Engineer: The target is a NifU N-terminal domain-containing protein of the NIF iron-sulfur cluster assembly system, from Gammaproteobacteria: MYNDIIITNFTAPTCSGELTSPDVTFMVGNSVCGDRIEIALNTKNQSITEAKFQAWGCATSVATANIFCNAITEKSASQIQQWPVSDMAPLLGDLEPSQQHCVAILEGLFEELAKSINSTNGEMTFNVEAKHVSAT

The starting design is a 90-residue minibinder: EPKGSEKFYVEYPATPEKKQIKADFGELLGKNGFGLKLDADYNKKTNIVKMDIEVAPKLAFEENADEKELKKMMKKLKKMIKDFQKKINQ

Computed backbone of the complex, before any changes:
Amino acid sequence: MYNDIIITNFTAPTCSGELTSPDVTFMVGNSVCGDRIEIALNTKNQSITEAKFQAWGCATSVATANIFCNAITEKSASQIQQWPVSDMAPLLGDLEPSQQHCVAILEGLFEELAKSINSTNGEMTFNVEAKHVSAT
Amino acid sequence: EPKGSEKFYVEYPATPEKKQIKADFGELLGKNGFGLKLDADYNKKTNIVKMDIEVAPKLAFEENADEKELKKMMKKLKKMIKDFQKKINQ
């Protein structure tokens, strides 16, 4: 049974689609359940201005992608790098045990996004034109 | 790029009833070994969701998928989609 957060994000997603010439793209996959989530985002002044996803998977994985895109929109590179791991799973609401794999997917998405951020003299910037990195 | 998939379009108000019908379809797909991909345009002012959906058996992504099983699953999928479209369009 899906919680209300999952239902809303699966049935009325706001971030599904593509971006023309995105500044950053990456992908997270889970070979055990066959899920694949591709993220594209645009940035300005080291903040995310727009995020879109395309995903193959179950309803909870699709919802997870939409939740992620909404959470990171308008966030700076610094905010992404400092995002507490303990704040990630609560974004999904109360999950059934069979749905817990979505926590790993969400954490993987944050991890892959963080790989697109460079630190130079304490300044956090997005590495534009970053392409797919392996998700493991 | 699955070896076989079904693509269709749905449009519905994001009311509790319609959301539940879609959520039930998503659960049914997962229980029967199907994955989905969607591309949605949700208008918050009208509360209307317009959605292109593609569904495929998870085995359709395997290089050496059993073609007989794939055909069987695609036949089942077509029936599941027809039933869903009937419910969501009521």
């Amino acid at each position: 049974m899906y919680n209300d957060i999952i239902i809303t994000n699966f049935t009325a997603p706001t971030c599904s689609g593509e971006l023309t010439s995105p500044d950053v793209t990456f992908m997270v996959g889970n070979s055990v359940c066959g899920d694949r989530i591709e993220i594209a985002l645009n940035t300005k002044n080291q903040s995310i201005t727009e995020a879109k996803f395309q995903a193959w998977g179950c309803a909870t994985s699709v919802a997870t992608a939409n939740i992620f895109c909404n959470a990171i929109t308008e966030k700076s590179a610094s905010q992404i790098q400092q995002w507490p791991v303990s704040d990630m799973a609560p974004l999904l609401g109360d999950l059934e045990p069979s749905q817990q794999h979505c926590v790993a997917i969400l954490e993987g998405l944050f991890e892959e996004l963080a790989k697109s951020i460079n630190s130079t003299n304490g300044e956090m910037t997005f590495n534009v034109e970053a392409k797919h990195v392996s998700a493991t | 790029e699955p070896k076989g998939s079904e693509k269709f379009y749905v449009e519905y108000p994001a009311t509790p009833e319609k959301k539940q019908i879609k959520a039930d379809f998503g659960e049914l797909l997962g229980k029967n070994g199907f994955g989905l991909k969607l591309d949605a345009d949700y208008n918050k002012k009208t509360n209307i969701v317009k959605m292109d959906i593609e569904v495929a058996p998870k085995l359709a992504f395997e290089e050496n998928a059993d073609e007989k099983e794939l055909k069987k699953m695609m036949k089942k999928l077509k029936k599941m989609i027809k039933d869903f479209q009937k419910k969501i369009n009521q």

Where do they meet?

Analyst: The structures and outcomes here are all computed predictions, untested by experiment. The binder's second strand runs along the target, with a backbone hydrogen bond joining binder L36 to target G57. Its first helix covers target Y2, I7, F10 and T11. Its second and third strands meet target A12 and P13, while binder P2, K37, E54, A56 and F61 surround target W56.

Engineer: What does the binder swap D39->A do?

Analyst: Predicted binding is reduced. On the second strand, the aspartate grazes target S16 and G17, whereas alanine grazes only S16. The shorter side chain may leave this loop less covered, though such faint contacts explain little. The starting design stays.

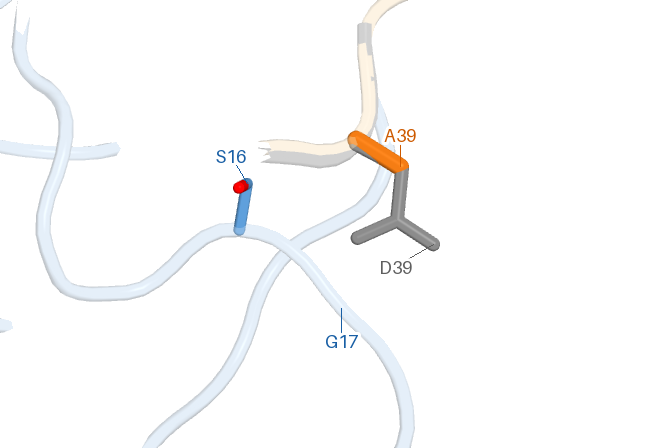
D39->A, with the old side chain in gray, the new one in orange, and target S16 and G17 in blue. Here and below, any dashes link polar atoms that lie close in one sampled model; the description keeps to bonds found in a majority of the models.

Engineer: And V49->I, on the third strand?

Analyst: That design is predicted to bind far more weakly. Valine rests on target A12, and isoleucine reaches P13 too. Elsewhere, binder E27 loses its backbone hydrogen bond to target Y2, and binder K37 leaves target Q54 and A55. The extra methyl group may disturb how the binder sits, so valine stays.

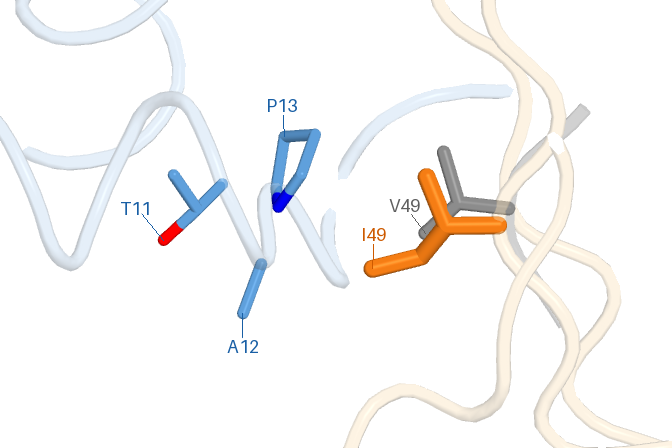
V49->I beside target T11, A12 and P13, with the old binder laid onto the new pose.

Engineer: What about A23->L + A40->L?

Analyst: The pair is predicted to destabilize the complex greatly. On the first helix, L23 extends alanine's contact with target Y2 to I7 and F10. On the second strand, L40 keeps target P13 but loses the backbone hydrogen bond to S16. The hydrogen bonds from binder Y12 and E27 also disappear. Crowding is plausible, but neither swap can be singled out, and both are dropped.

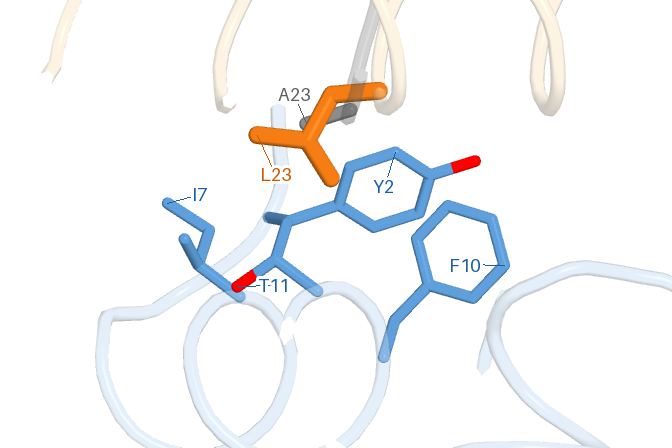
A23->L with target Y2, I7, F10 and T11.

Engineer: How does Y12->F + V55->I fare?

Analyst: Predicted binding is sharply reduced. Binder Y12, on the first strand, hydrogen-bonds to the backbone of target T11. Phenylalanine lacks the hydroxyl and only brushes that residue. Third-strand position 55 skims target W56 either way, while binder V49 and M51 lose their packing on target A12 and P13. The missing hydroxyl seems the likelier cause, although this step doesn't separate the swaps. Neither is kept.

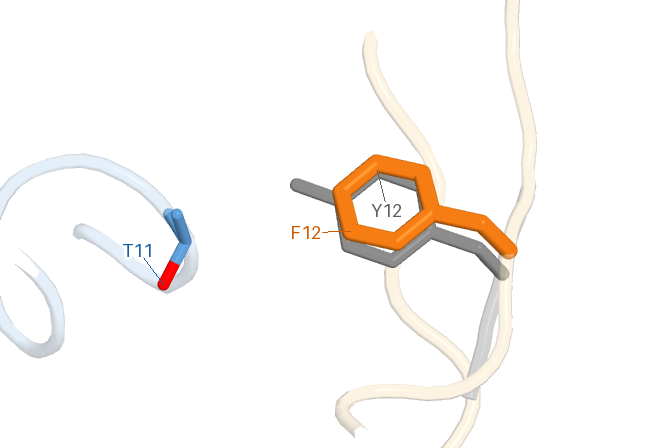
Y12->F next to target T11.

Engineer: What happens with E27->M, on the first helix?

Analyst: It is predicted to bind more tightly and becomes the best design so far. Glutamate lies against target Y2, with a backbone hydrogen bond to it. Methionine gives up that bond but packs against both target M1 and Y2. An uncharged, flexible side chain may suit these largely hydrophobic neighbours better than a carboxylate does.

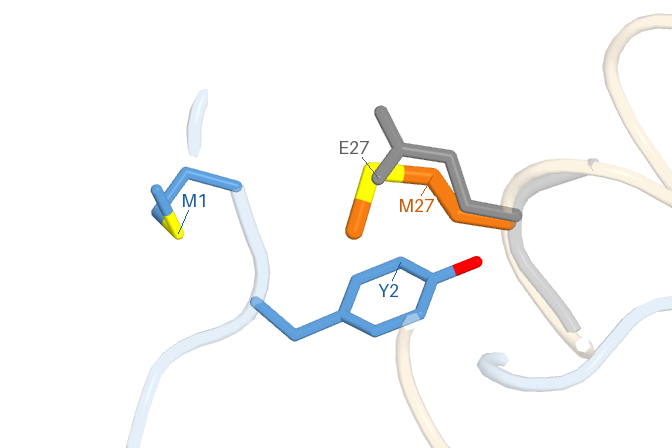
E27->M alongside target M1 and Y2.

Engineer: With M27 in place, what does G35->K + D39->L do?

Analyst: Predicted binding is improved, and both second-strand swaps are carried forward. Glycine hardly reaches target W56 and G57, whereas lysine lies against G57 and hydrogen-bonds to the backbone of target G34. Leucine turns a glancing contact with target S16 into packing, though binder K37 loses target Q54. Fuller coverage along the strand probably helps, but the credit can't be divided.

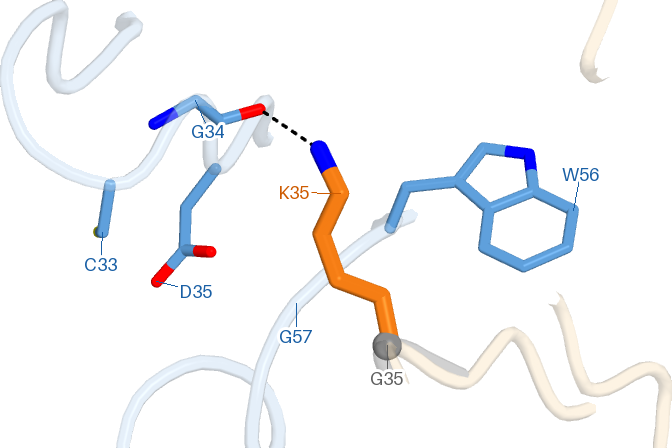
G35->K among target C33, G34, D35, W56 and G57.

Engineer: And M27->R?

Analyst: Predicted binding is essentially unchanged, so methionine stays. Arginine keeps the contact with target Y2 and loses M1. That suggests the earlier gain owes more to removing glutamate than to touching target M1.

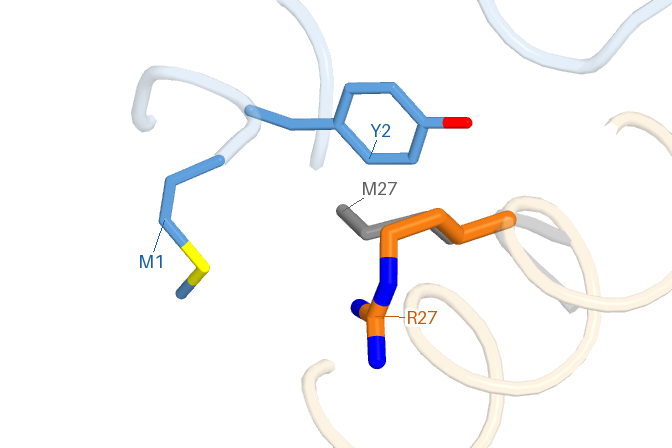
M27->R with target M1 and Y2.

Engineer: What does F8->L do, on the first strand?

Analyst: The complex is predicted to be about as stable as before. Neither side chain makes lasting contact with the target, which fits the lack of effect. The binder keeps F8.

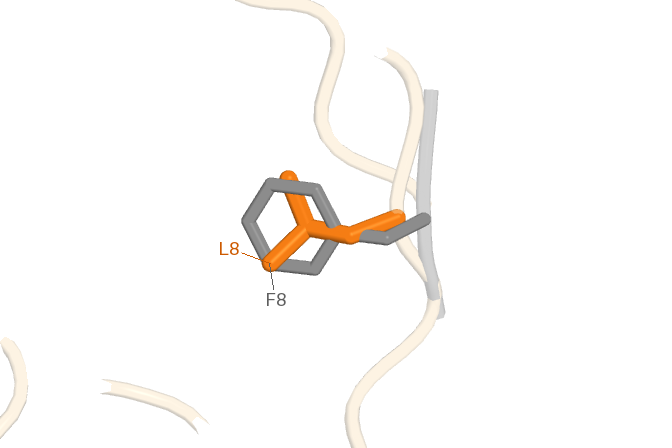
F8->L, with no target residue near enough to be drawn.

Engineer: How about V55->I alone?

Analyst: It leaves predicted binding about level and isn't adopted. Both side chains only skim target W56, and a new backbone hydrogen bond from binder M27 to target Y2 brings no clear benefit. This points to Y12->F as the damaging half of the earlier pair, though the surrounding design has since changed.

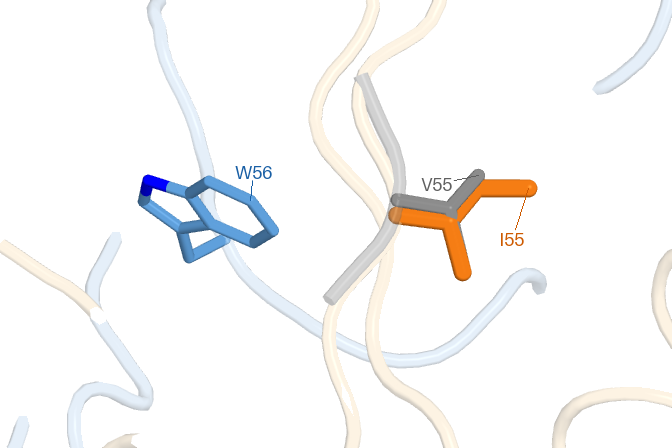
V55->I near target W56.

Engineer: What comes of M27->Y?

Analyst: The design is predicted to bind about as tightly, and M27 remains. Tyrosine covers target M1 and Y2, as methionine does. With an aliphatic, a basic and an aromatic residue performing alike, avoiding negative charge may be what matters here.

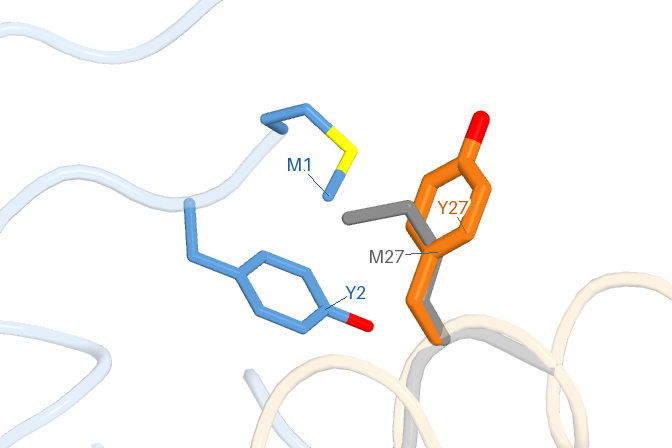
M27->Y beside target M1 and Y2.

Engineer: And E54->D + F61->Y?

Analyst: Together they are predicted to weaken binding greatly, so neither is kept. Third-strand position 54 still meets target W56 when shortened to aspartate. In the loop, however, tyrosine only grazes the ring that F61 packs against, and binder P2 loses it too. The enclosure around target W56 appears to loosen, though this step alone can't say which swap is responsible.

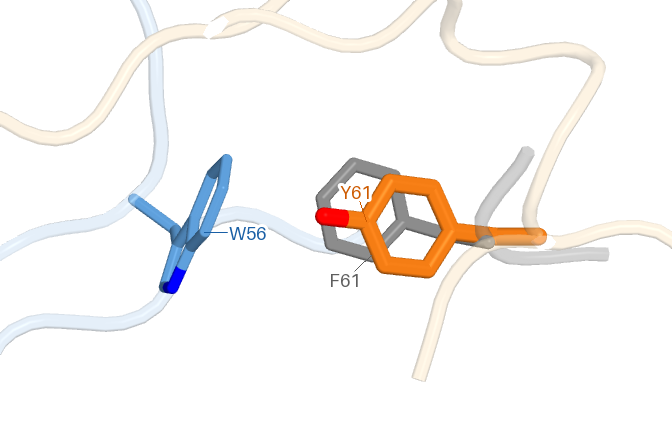
F61->Y, one swap of the pair, with target W56.

Engineer: What about I48->V + V55->I, both on the third strand?

Analyst: There is no appreciable change in predicted binding. Position 48 has no sustained target contact with either residue, and position 55 stays at the fringe of target W56. Binder M27 again gains a backbone hydrogen bond to target Y2 without evident benefit. The best design so far stands.

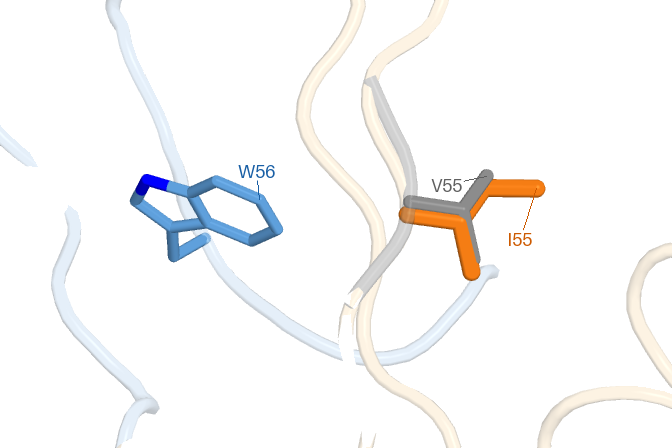
V55->I, one swap of the pair, beside target W56.

Engineer: What does F61->Y do by itself?

Analyst: It is predicted to destabilize the complex severely and is dropped. Here tyrosine keeps phenylalanine's packing against target W56 and even adds a hydrogen bond to it, yet binder P2 again loses that residue. Accommodating the hydroxyl may rearrange the cluster at a cost the bond can't repay. This swap could account for the paired loss, leaving the effect of E54->D unknown.

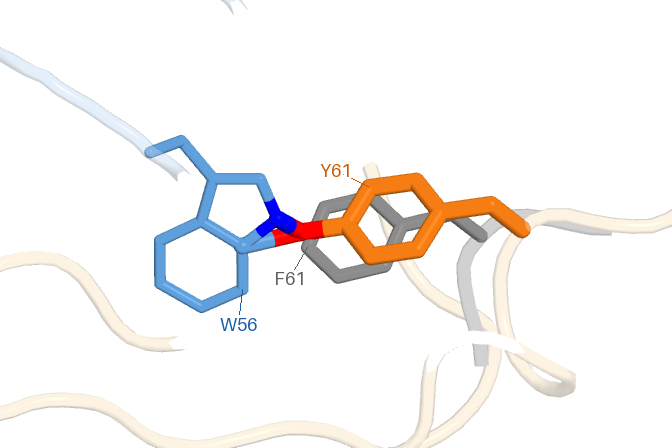
F61->Y next to target W56.

Engineer: How does Y12->E turn out?

Analyst: Predicted binding is greatly reduced, and tyrosine stays. The variant can't be placed reliably on the target, so its contacts are unknown. Plausibly, the shorter, charged glutamate can't replace tyrosine's hydrogen bond to the backbone of target T11.

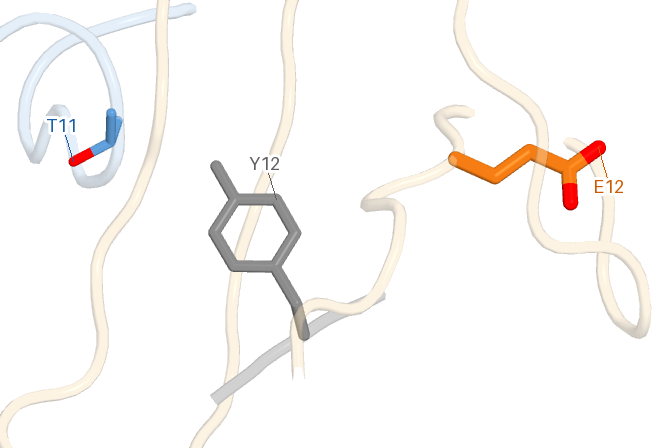
Y12->E near target T11, with the variant laid onto the earlier design's pose.

Engineer: And K19->I, on the first helix?

Analyst: This variant is predicted to bind much more weakly and is set aside. Lysine lies against target T11, while isoleucine finds no stable partner. The binder shifts, its K22 losing both hydrogen bond and packing with target F10, and its M27 leaving target M1. Lysine's long, flexible chain may seat the helix in a way a short, branched one can't.

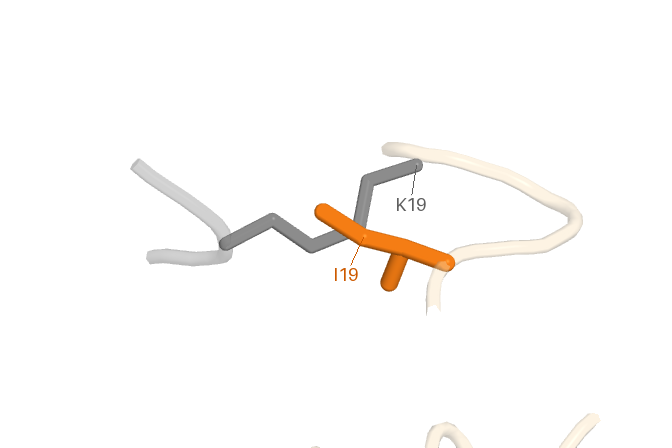
K19->I, with the old binder laid onto the new pose and no target residue close enough to be drawn.

Engineer: What follows from G26->I + M51->H?

Analyst: Predicted binding falls steeply, and neither swap is retained. Binder G26, on the first helix, sits lightly against target Y2, F10 and A59, and isoleucine presses on the latter two. On the third strand, histidine trades methionine's packing against target P13 for a hydrogen bond to the backbone of T11. Binder K22, A23 and M27 lose their packing with target F10, I7 and M1, respectively. Despite some new contacts elsewhere, a displaced helix or poorer cover of the proline could explain the loss.

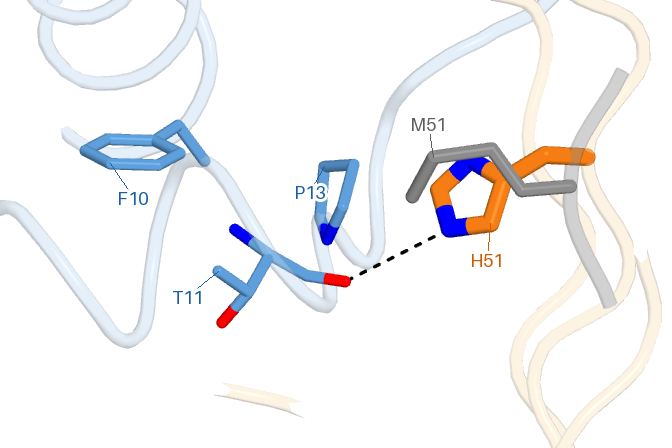
M51->H with target F10, T11 and P13.

Engineer: What about F61->W?

Analyst: Predicted binding is roughly unchanged, so F61 stays. Tryptophan holds onto target W56 and also reaches G34, while binder K35 gains a salt bridge with target D35, all without a clear advantage. Since a larger ring fits, tyrosine's problem is probably its hydroxyl rather than its size.

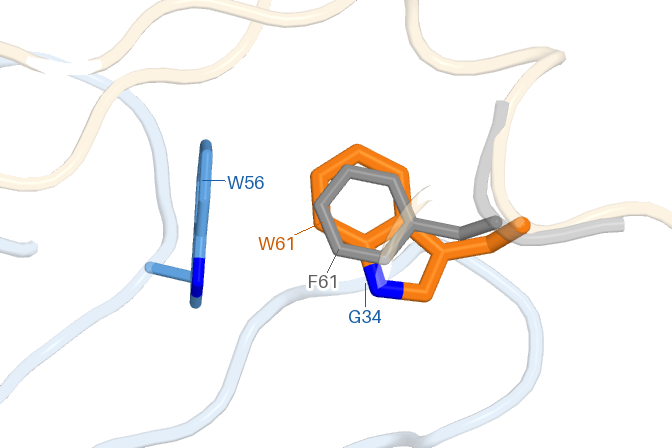
F61->W alongside target G34 and W56.

Engineer: And G26->L + K35->R?

Analyst: The complex is predicted to be strongly destabilized, and the pair is dropped. Leucine packs against target F10, which glycine only brushes. Arginine keeps target G57 but exchanges lysine's hydrogen bond to G34 for a salt bridge with D35. Binder K22 leaves target F10, moving its hydrogen bond to T11, and binder A23 slides from target I7 to F10. Both bulky replacements for G26 accompany similar helix changes, which suggests crowding, but neither appears alone.

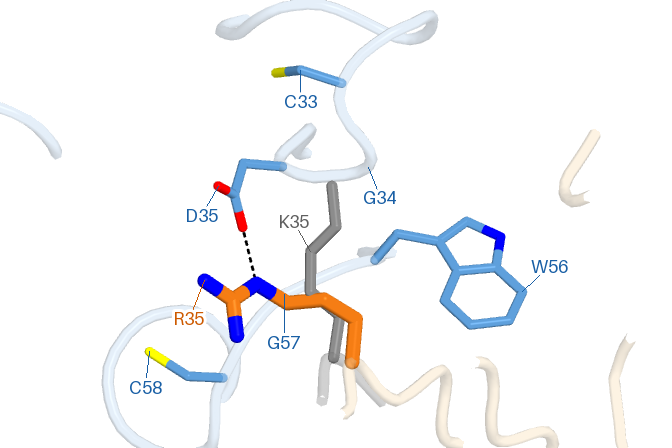
K35->R among target C33, G34, D35, W56, G57 and C58.

Engineer: Which design is best overall?

Analyst: The one carrying E27->M + G35->K + D39->L, which is predicted to bind far more tightly than the start and has a confidently modelled interface: EPKGSEKFYVEYPATPEKKQIKADFGMLLGKNGFKLKLLADYNKKTNIVKMDIEVAPKLAFEENADEKELKKMMKKLKKMIKDFQKKINQ

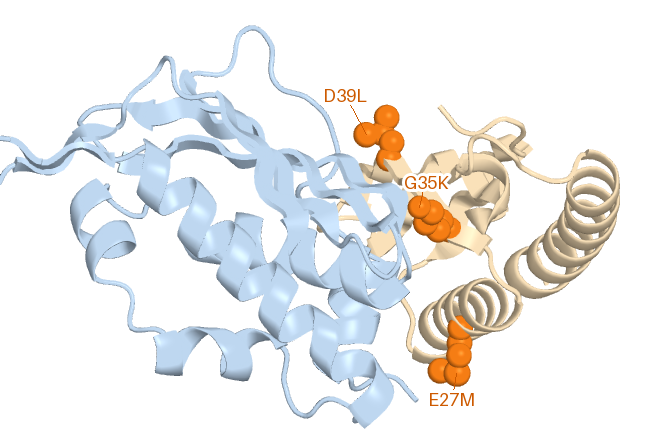
The whole final complex, with the target in pale blue, the binder in pale orange, and the side chains that differ from the start as orange spheres.

Engineer: So what does this target want from a binder?

Analyst: The predictions favor a strand anchored by backbone hydrogen bonds, from binder L36 to target G57 and from binder A40 to target S16, with the hydrophobic L36 and L38 covering target F10. Along that strand, lysine at 35 and leucine at 39 help as a pair. Near target T11, they favor a hydrogen-bonding tyrosine at binder position 12 and a long lysine at 19, with binder K22 holding target F10. Against target W56, binder position 61 takes phenylalanine or tryptophan, with binder P2 alongside. Facing target Y2, methionine at 27 outperforms glutamate, and arginine or tyrosine serves about equally.

On the binder, the predictions argue against tyrosine at 61, glutamate at 12, isoleucine at 19 or 49, and alanine at 39. Less certainly, because the evidence comes from paired swaps, they favor keeping the hydroxyl at 12, methionine at 51, and small residues at 23, 26 and 40. Above all, they disfavor adding a local contact at the expense of established ones elsewhere on the interface.